Q: The target is a DUF1573 domain-containing protein from Flavobacteriales: MKNKLWLGIIALTLFSCEEKKESVKEETKEVAQQEQQNLEQAPVKEPIFSPIRRQEKLIKEAQEKPLTNLVISENHFDFKDIKQGETVEHQFEFTNSGKKPLIISAVKPGCGCTISEYTQEPILPGKKGFVTLKFNAMNFQGMVRKSAEVYANVEQLPIVLTFSANVIPQKK

The starting nanobody, numbered sequentially along its chain: QVQLQESGGGLVQAGGSLRLSCAASGSISDFDFAGWYRQAPGKQREFVAISWGNYTDYAGSVKGRFTISRDNAKNTVYLQMNSLEPEDTAVYYCNVFDGTSNYWGQGTQVTVSA

A: All binding outcomes here are predictions drawn from computed models of the complex, and neither they nor the structures are measured.

Q: I'm tempted to drop the Y55P, N102K mutant from the panel. Would that mean missing a better binder?

A: No, drop it; predicted binding falls sharply. In the starting design, CDR2's Tyr55 lies against target Glu64, Lys65 and Pro66 and hydrogen-bonds to the Glu64 backbone, while CDR3's Asn102 only grazes target Leu124 and Pro125. The mutant has no reliable pose. Proline removes the aromatic ring and constrains the loop, a plausible cause, but the lysine may contribute too.

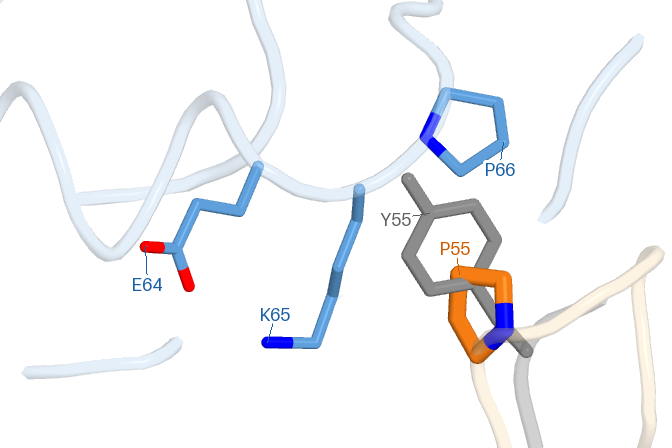
Y55P beside target Glu64, Lys65 and Pro66, with the old side chain in gray, the new one in orange and target residues in blue. In every panel, a dashed line is a polar contact in that particular model; only those that persist from model to model count as bonds in the text.

Q: Any binding benefit from F33A?

A: None; it's predicted to be a major liability. Phe33 in CDR1 covers a nonpolar patch made of target Pro101, Leu124 and Pro125. With alanine, no convincing complex forms, which suggests a methyl group is too small to fill that space.

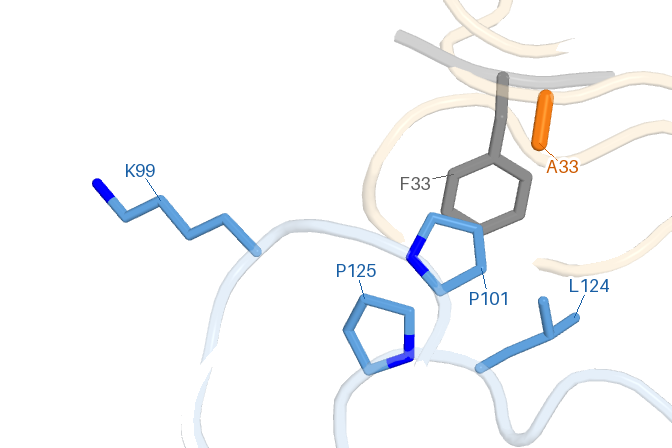
F33A with target Lys99, Pro101, Leu124 and Pro125.

Q: Would the I50V, N102Y mutant bind better or worse than the current lead?

A: Much worse, by prediction. CDR2's Ile50 rests on target Pro101 and Pro122, and valine shortens it by a carbon. Tyrosine meanwhile adds bulk where the binder's Asn102 hardly reaches the target. The pose becomes uncertain, and this pair alone can't show which change is responsible.

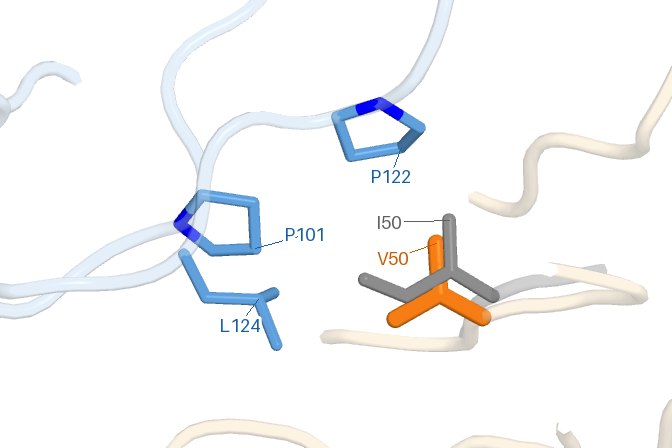
I50V with target Pro101, Pro122 and Leu124.

Q: Would I miss a better binder by dropping I50T with N102F?

A: No, expected binding is far weaker. Threonine is shorter and more polar than the binder's Ile50, seemingly a poor match for the target's proline rings. But phenylalanine arrives at binder position 102 in the same mutant, and with no dependable pose their effects can't be separated.

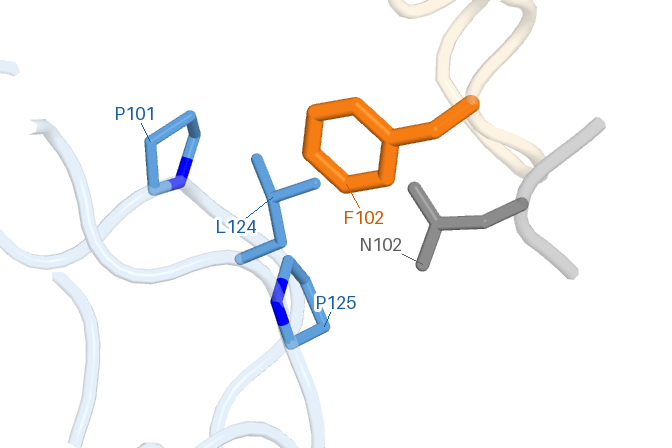
N102F near target Pro101, Leu124 and Pro125.

Q: Does F97Y bring any binding benefit?

A: No benefit and no harm are predicted. Phe97 in CDR3 sits against target Lys99 and Pro125, and tyrosine does likewise. The ring appears to do the work, with room for a hydroxyl. The starting design remains the current lead.

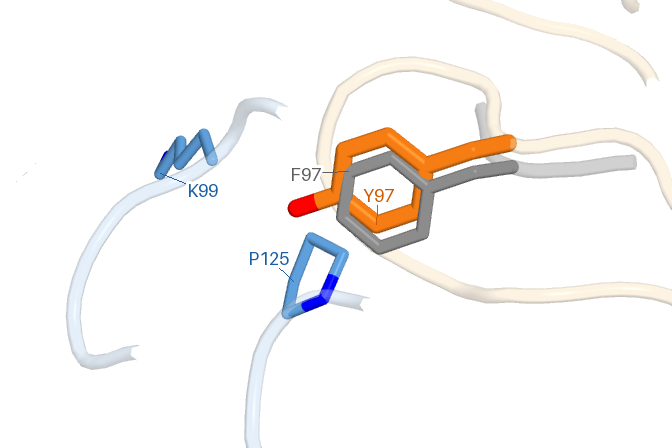
F97Y with target Lys99 and Pro125.

Q: Is D32Q with F33R better or worse than the current lead?

A: Far worse in the model, with no trustworthy pose. Glutamine removes the charge that CDR1's Asp32 uses in a salt bridge with target Lys100. Arginine puts a positive charge where the binder's Phe33 meets a nonpolar patch, close to target lysines. Either could hurt.

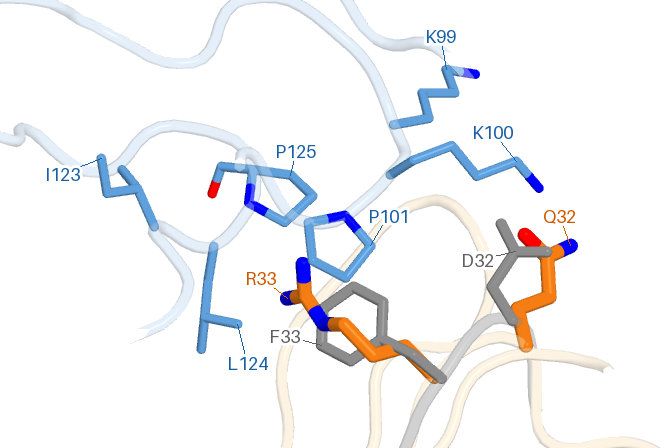
D32Q and F33R laid onto the earlier design's pose, near target Lys99, Lys100, Pro101, Leu124 and Pro125.

Q: I'm inclined to drop I50V on its own. Would I lose a better binder?

A: No, predicted binding drops steeply, and again no pose is convincing. The binder's Ile50 apparently needs its full length to fit against target Pro101 and Pro122. Since valine alone is this damaging, the earlier double mutants at this position say little about aromatic residues at binder position 102.

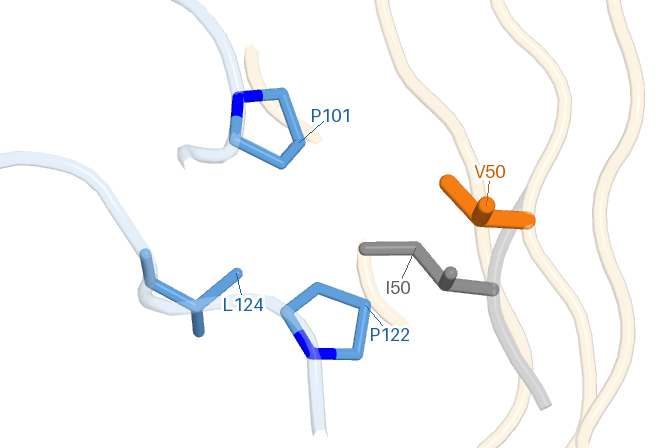
I50V alone, with target Pro101, Pro122 and Leu124.

Q: Any binding benefit from D57Y?

A: Yes, a predicted benefit. CDR2's Asp57 only brushes target Ile103 and Pro122. Tyrosine packs against both and hydrogen-bonds to the backbone of target Gln120. A ring probably suits this nonpolar surface better than a short, charged side chain does. Elsewhere, the backbone of binder Gly99 gains a hydrogen bond to target Lys99. This mutant becomes the current lead.

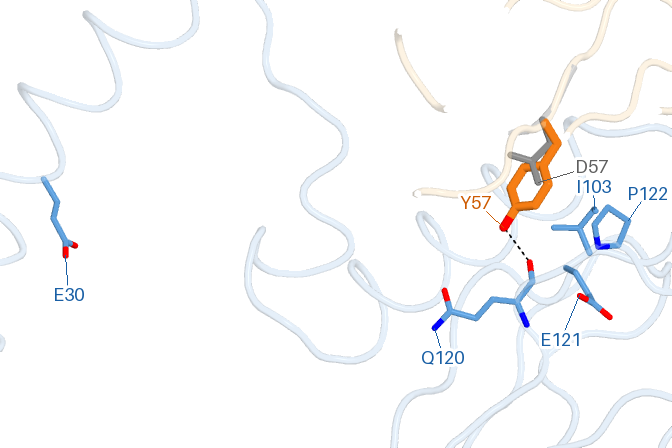
D57Y with target Ile103, Gln120, Glu121 and Pro122.

Q: Would G53D bind better or worse than the current lead?

A: Neither; it's predicted to be about the same. Gly53 in CDR2 makes no lasting contact, whereas aspartate touches target Pro66 and forms a salt bridge with target Lys100. The binder's Asp32 loses its own bridge to that lysine, so this looks like an exchange of partners. The current lead stays.

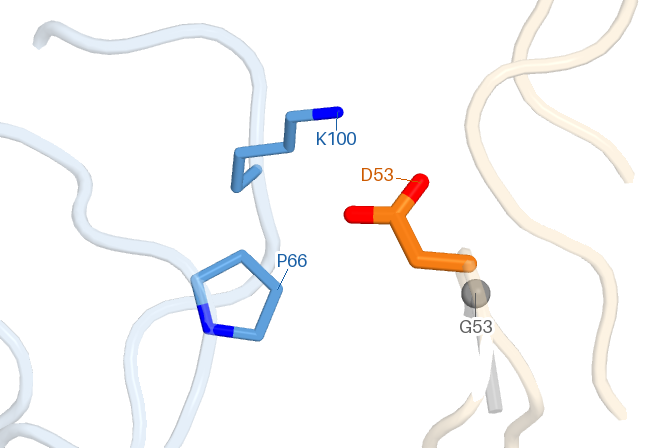
G53D with target Pro66 and Lys100.

Q: If I drop W52I with Y55W, do I miss a better binder?

A: No, modelled binding is about the same. CDR2's Trp52 spans target Lys65, Pro66, Pro101 and Ile103, and isoleucine keeps only the prolines. Tryptophan at binder position 55 reaches target Lys65, Pro66 and Ile103 but gives up Glu64, and binder Tyr57 loses its hydrogen bond. The large ring may be covering, from a new position, what the isoleucine leaves bare.

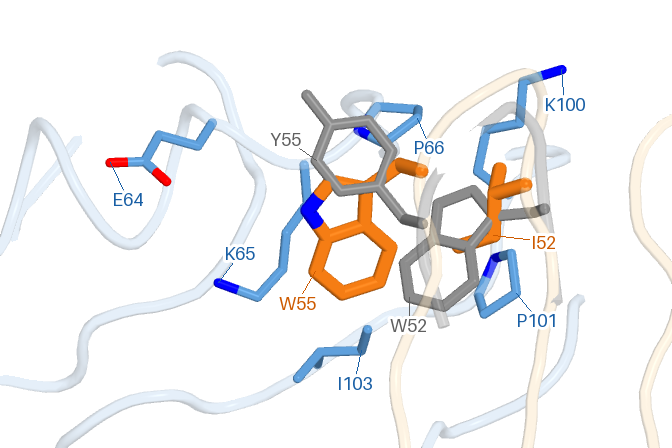
W52I and Y55W with target Glu64, Lys65, Pro66, Pro101 and Ile103.

Q: Is there a benefit from combining F33Y, Y57R, F97M and G99T?

A: None; the combination is a severe predicted liability. The pose shifts. On the binder, Tyr33 retains only target Pro101, Met97 moves onto target Pro101, Leu124 and Pro125, and Thr99 lacks the glycine's backbone hydrogen bond. Arg57 trades the tyrosine's contacts for a hydrogen bond to the backbone of target Ile104.

Binder Ile50 also slips off target Pro101, and the Asp32 salt bridge and Tyr55 hydrogen bond disappear, though Tyr55 picks up target Ile103. The disruption can't be pinned on any one mutation.

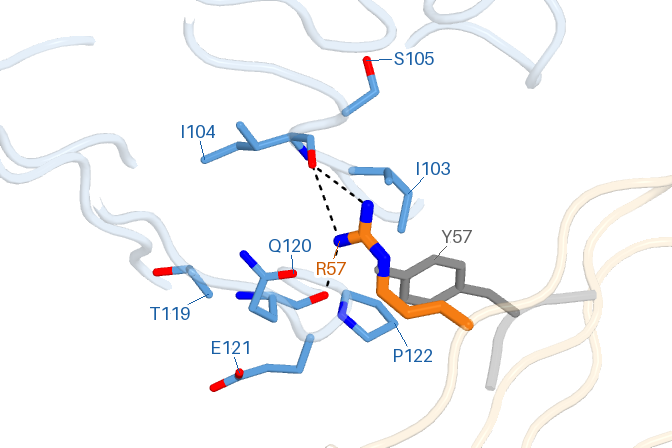
Y57R with target Ile103, Ile104, Gln120 and Pro122.

Q: Would D32Y do better or worse than the current lead?

A: Neither, according to the prediction. The binder's Asp32 gives up its salt bridge with target Lys100, and the tyrosine leans on target Lys99 instead. Either the new packing compensates or the bridge is worth little.

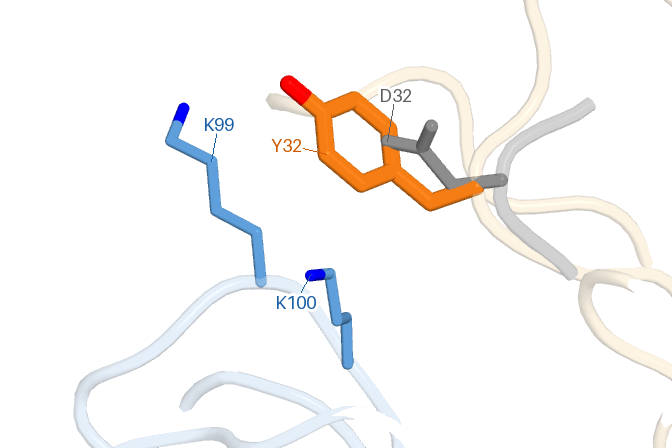
D32Y with target Lys99 and Lys100.

Q: I'm tempted to drop N102A. Could it be a better binder?

A: No, it's expected to bind about the same. The binder's Asn102 has only a faint contact with target Leu124 and Pro125, and alanine has no steady one, so the asparagine seems to contribute little. The current lead still carries only D57Y.

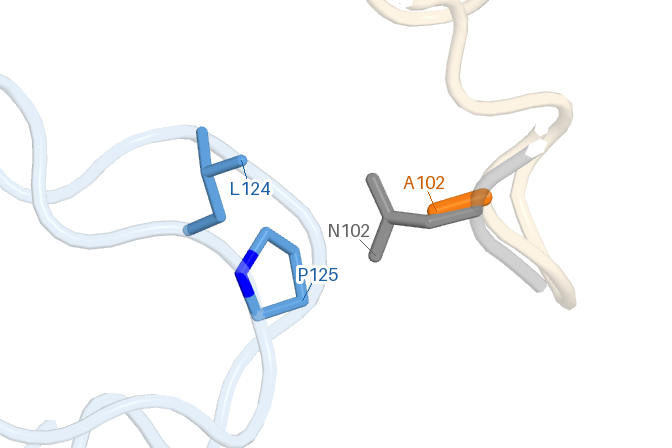
N102A near target Leu124 and Pro125.

Q: Any binding benefit from F33I with N102E?

A: Yes, the prediction improves. Binder Ile33 keeps target Pro101 but lets go of Leu124 and Pro125. Binder Glu102 now packs on target Leu124 and forms a salt bridge with target Lys127, helped presumably by its extra length and negative charge.

The gain comes although binder Tyr55 loses target Glu64 and binder Phe97 loses target Lys99. The new bridge is an appealing explanation, but neither mutation appears alone. Both join the current lead.

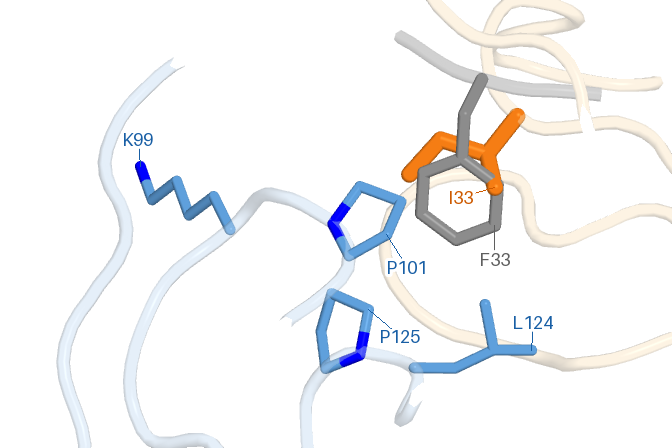
F33I with target Lys99, Pro101, Leu124 and Pro125.

Q: Does T56G bind better or worse than the current lead?

A: About the same, as modelled. Neither threonine nor glycine at this CDR2 position holds a contact, but other residues adjust, perhaps because glycine loosens the loop. Binder Trp52 moves from target Lys65 to Lys100, Tyr57 loses its hydrogen bond, and Glu102 loses its salt bridge. The contacts don't explain why those losses cost so little. The current lead is unchanged.

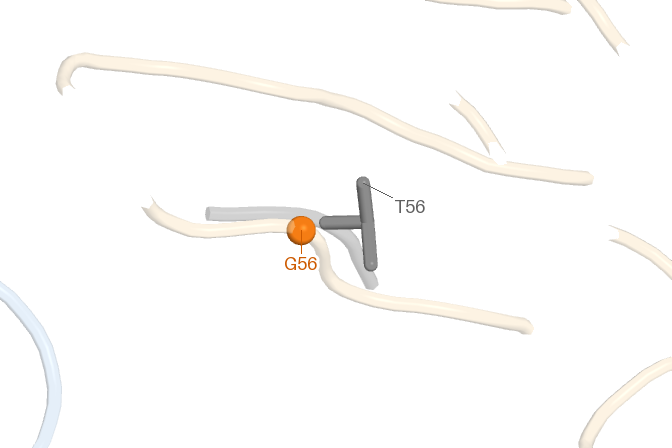
T56G, with no target residue close enough to be drawn.

Q: Would dropping the D32V, Y55W, Y57D, F97Y mutant mean missing a better binder?

A: No, drop it; predicted binding declines. The binder's Asp32 by now only skims target Lys100, and valine makes no stable contact. Trp55 adds target Glu64 to Lys65 and Pro66, while Tyr97 keeps target Pro125.

The clearest loss is at binder position 57, where aspartate gives up the tyrosine's packing on target Lys65, Ile103 and Pro122 and its hydrogen bond to Gln120. Reversing an earlier gain is the likeliest cause, though the other mutations may share the blame.

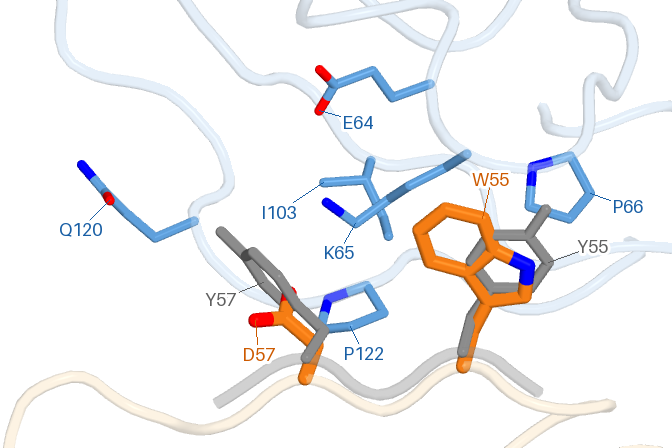
Y55W and Y57D with target Glu64, Lys65, Pro66, Ile103, Gln120 and Pro122.

Q: Any benefit from D30S, G53D, T56G and F97Y together?

A: Yes, binding is predicted to improve. Binder Asp53 contacts target Pro66 and forms a salt bridge with Lys100. Ser30 in CDR1 and Gly56 stay clear of the target, like the residues they replace, and Tyr97 keeps target Pro125. Binder Trp52 again swaps target Lys65 for Lys100, and Tyr57 loses its hydrogen bond.

G53D, T56G and F97Y each make little difference alone, and D30S never appears alone. Asp53 may count for more now that binder Asp32 has no bridge to lose, but that is inference. All four carry into the current lead.

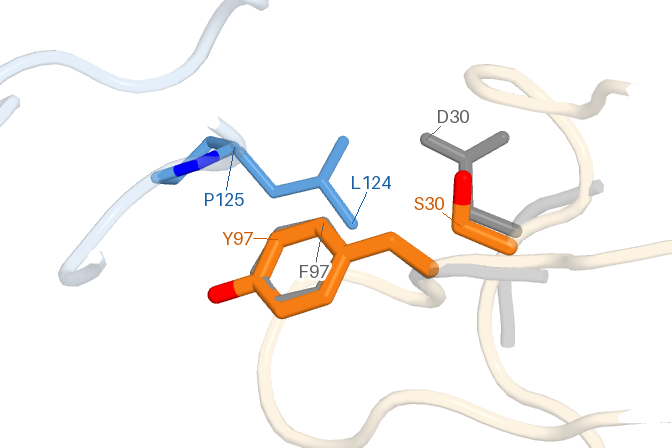
D30S and F97Y, with target Leu124 and Pro125.

Q: Would W52Y bind better or worse than the current lead?

A: Worse, by prediction. Binder Trp52 covers target Pro66, Lys100, Pro101 and Ile103, and the smaller tyrosine no longer reaches Lys100. That lost coverage may explain the decline. Isoleucine is tolerated here earlier, but in a different lead and with a tryptophan supplied at binder position 55. Trp52 stays.

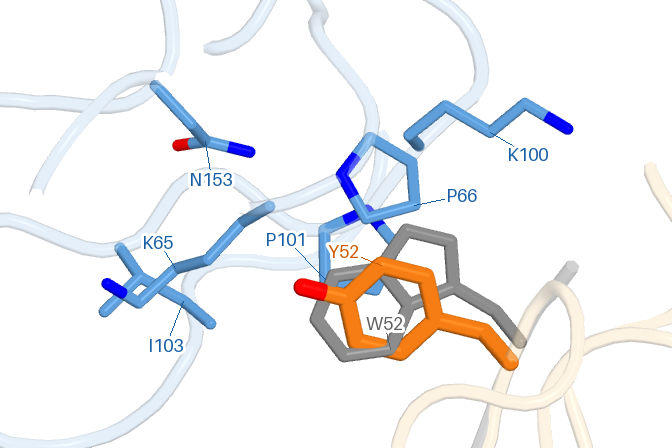
W52Y with target Lys65, Pro66, Lys100, Pro101 and Ile103.

Q: Which design comes out best overall?

A: The one carrying D30S, F33I, G53D, T56G, D57Y, F97Y and N102E. It's predicted to bind far better than the start, with moderate confidence in the modelled interface.

Its sequence: QVQLQESGGGLVQAGGSLRLSCAASGSISSFDIAGWYRQAPGKQREFVAISWDNYGYYAGSVKGRFTISRDNAKNTVYLQMNSLEPEDTAVYYCNVYDGTSEYWGQGTQVTVSA

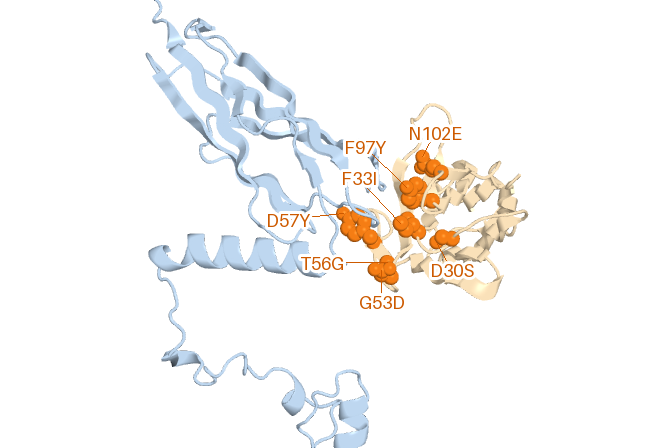
The whole final complex, with the target in pale blue, the binder in pale orange and side chains that differ from the start as orange spheres.

Q: What does this target want from a binder?

A: The predictions favor nonpolar coverage of its proline-rich loops. On the binder, that means isoleucine at 50 against target Pro101 and Pro122, and a substantial hydrophobic residue, isoleucine or phenylalanine, at 33 against target Pro101. Tyrosine at binder position 57, over target Ile103 and Pro122, is the clearest single gain, and its packing persists even when its hydrogen bond goes.

Other binder rings complete the surface: Trp52 across target Pro66, Lys100, Pro101 and Ile103, Tyr55 on target Lys65 and Pro66, and phenylalanine or tyrosine at 97 on target Pro125. Framework Phe47 rests on target Glu121 and Pro122, though no mutant tests it.

The predictions also favor acidic binder residues facing the target's lysines, Asp53 for Lys100 and Glu102 for Lys127, although each improves the design only alongside other mutations.

They argue against shortening binder Ile50, alanine at 33, aspartate at 57, and shrinking Trp52 without compensation. Proline at binder position 55, arginine at 33 or 57 and lysine at 102 are suspect, but appear only in combinations.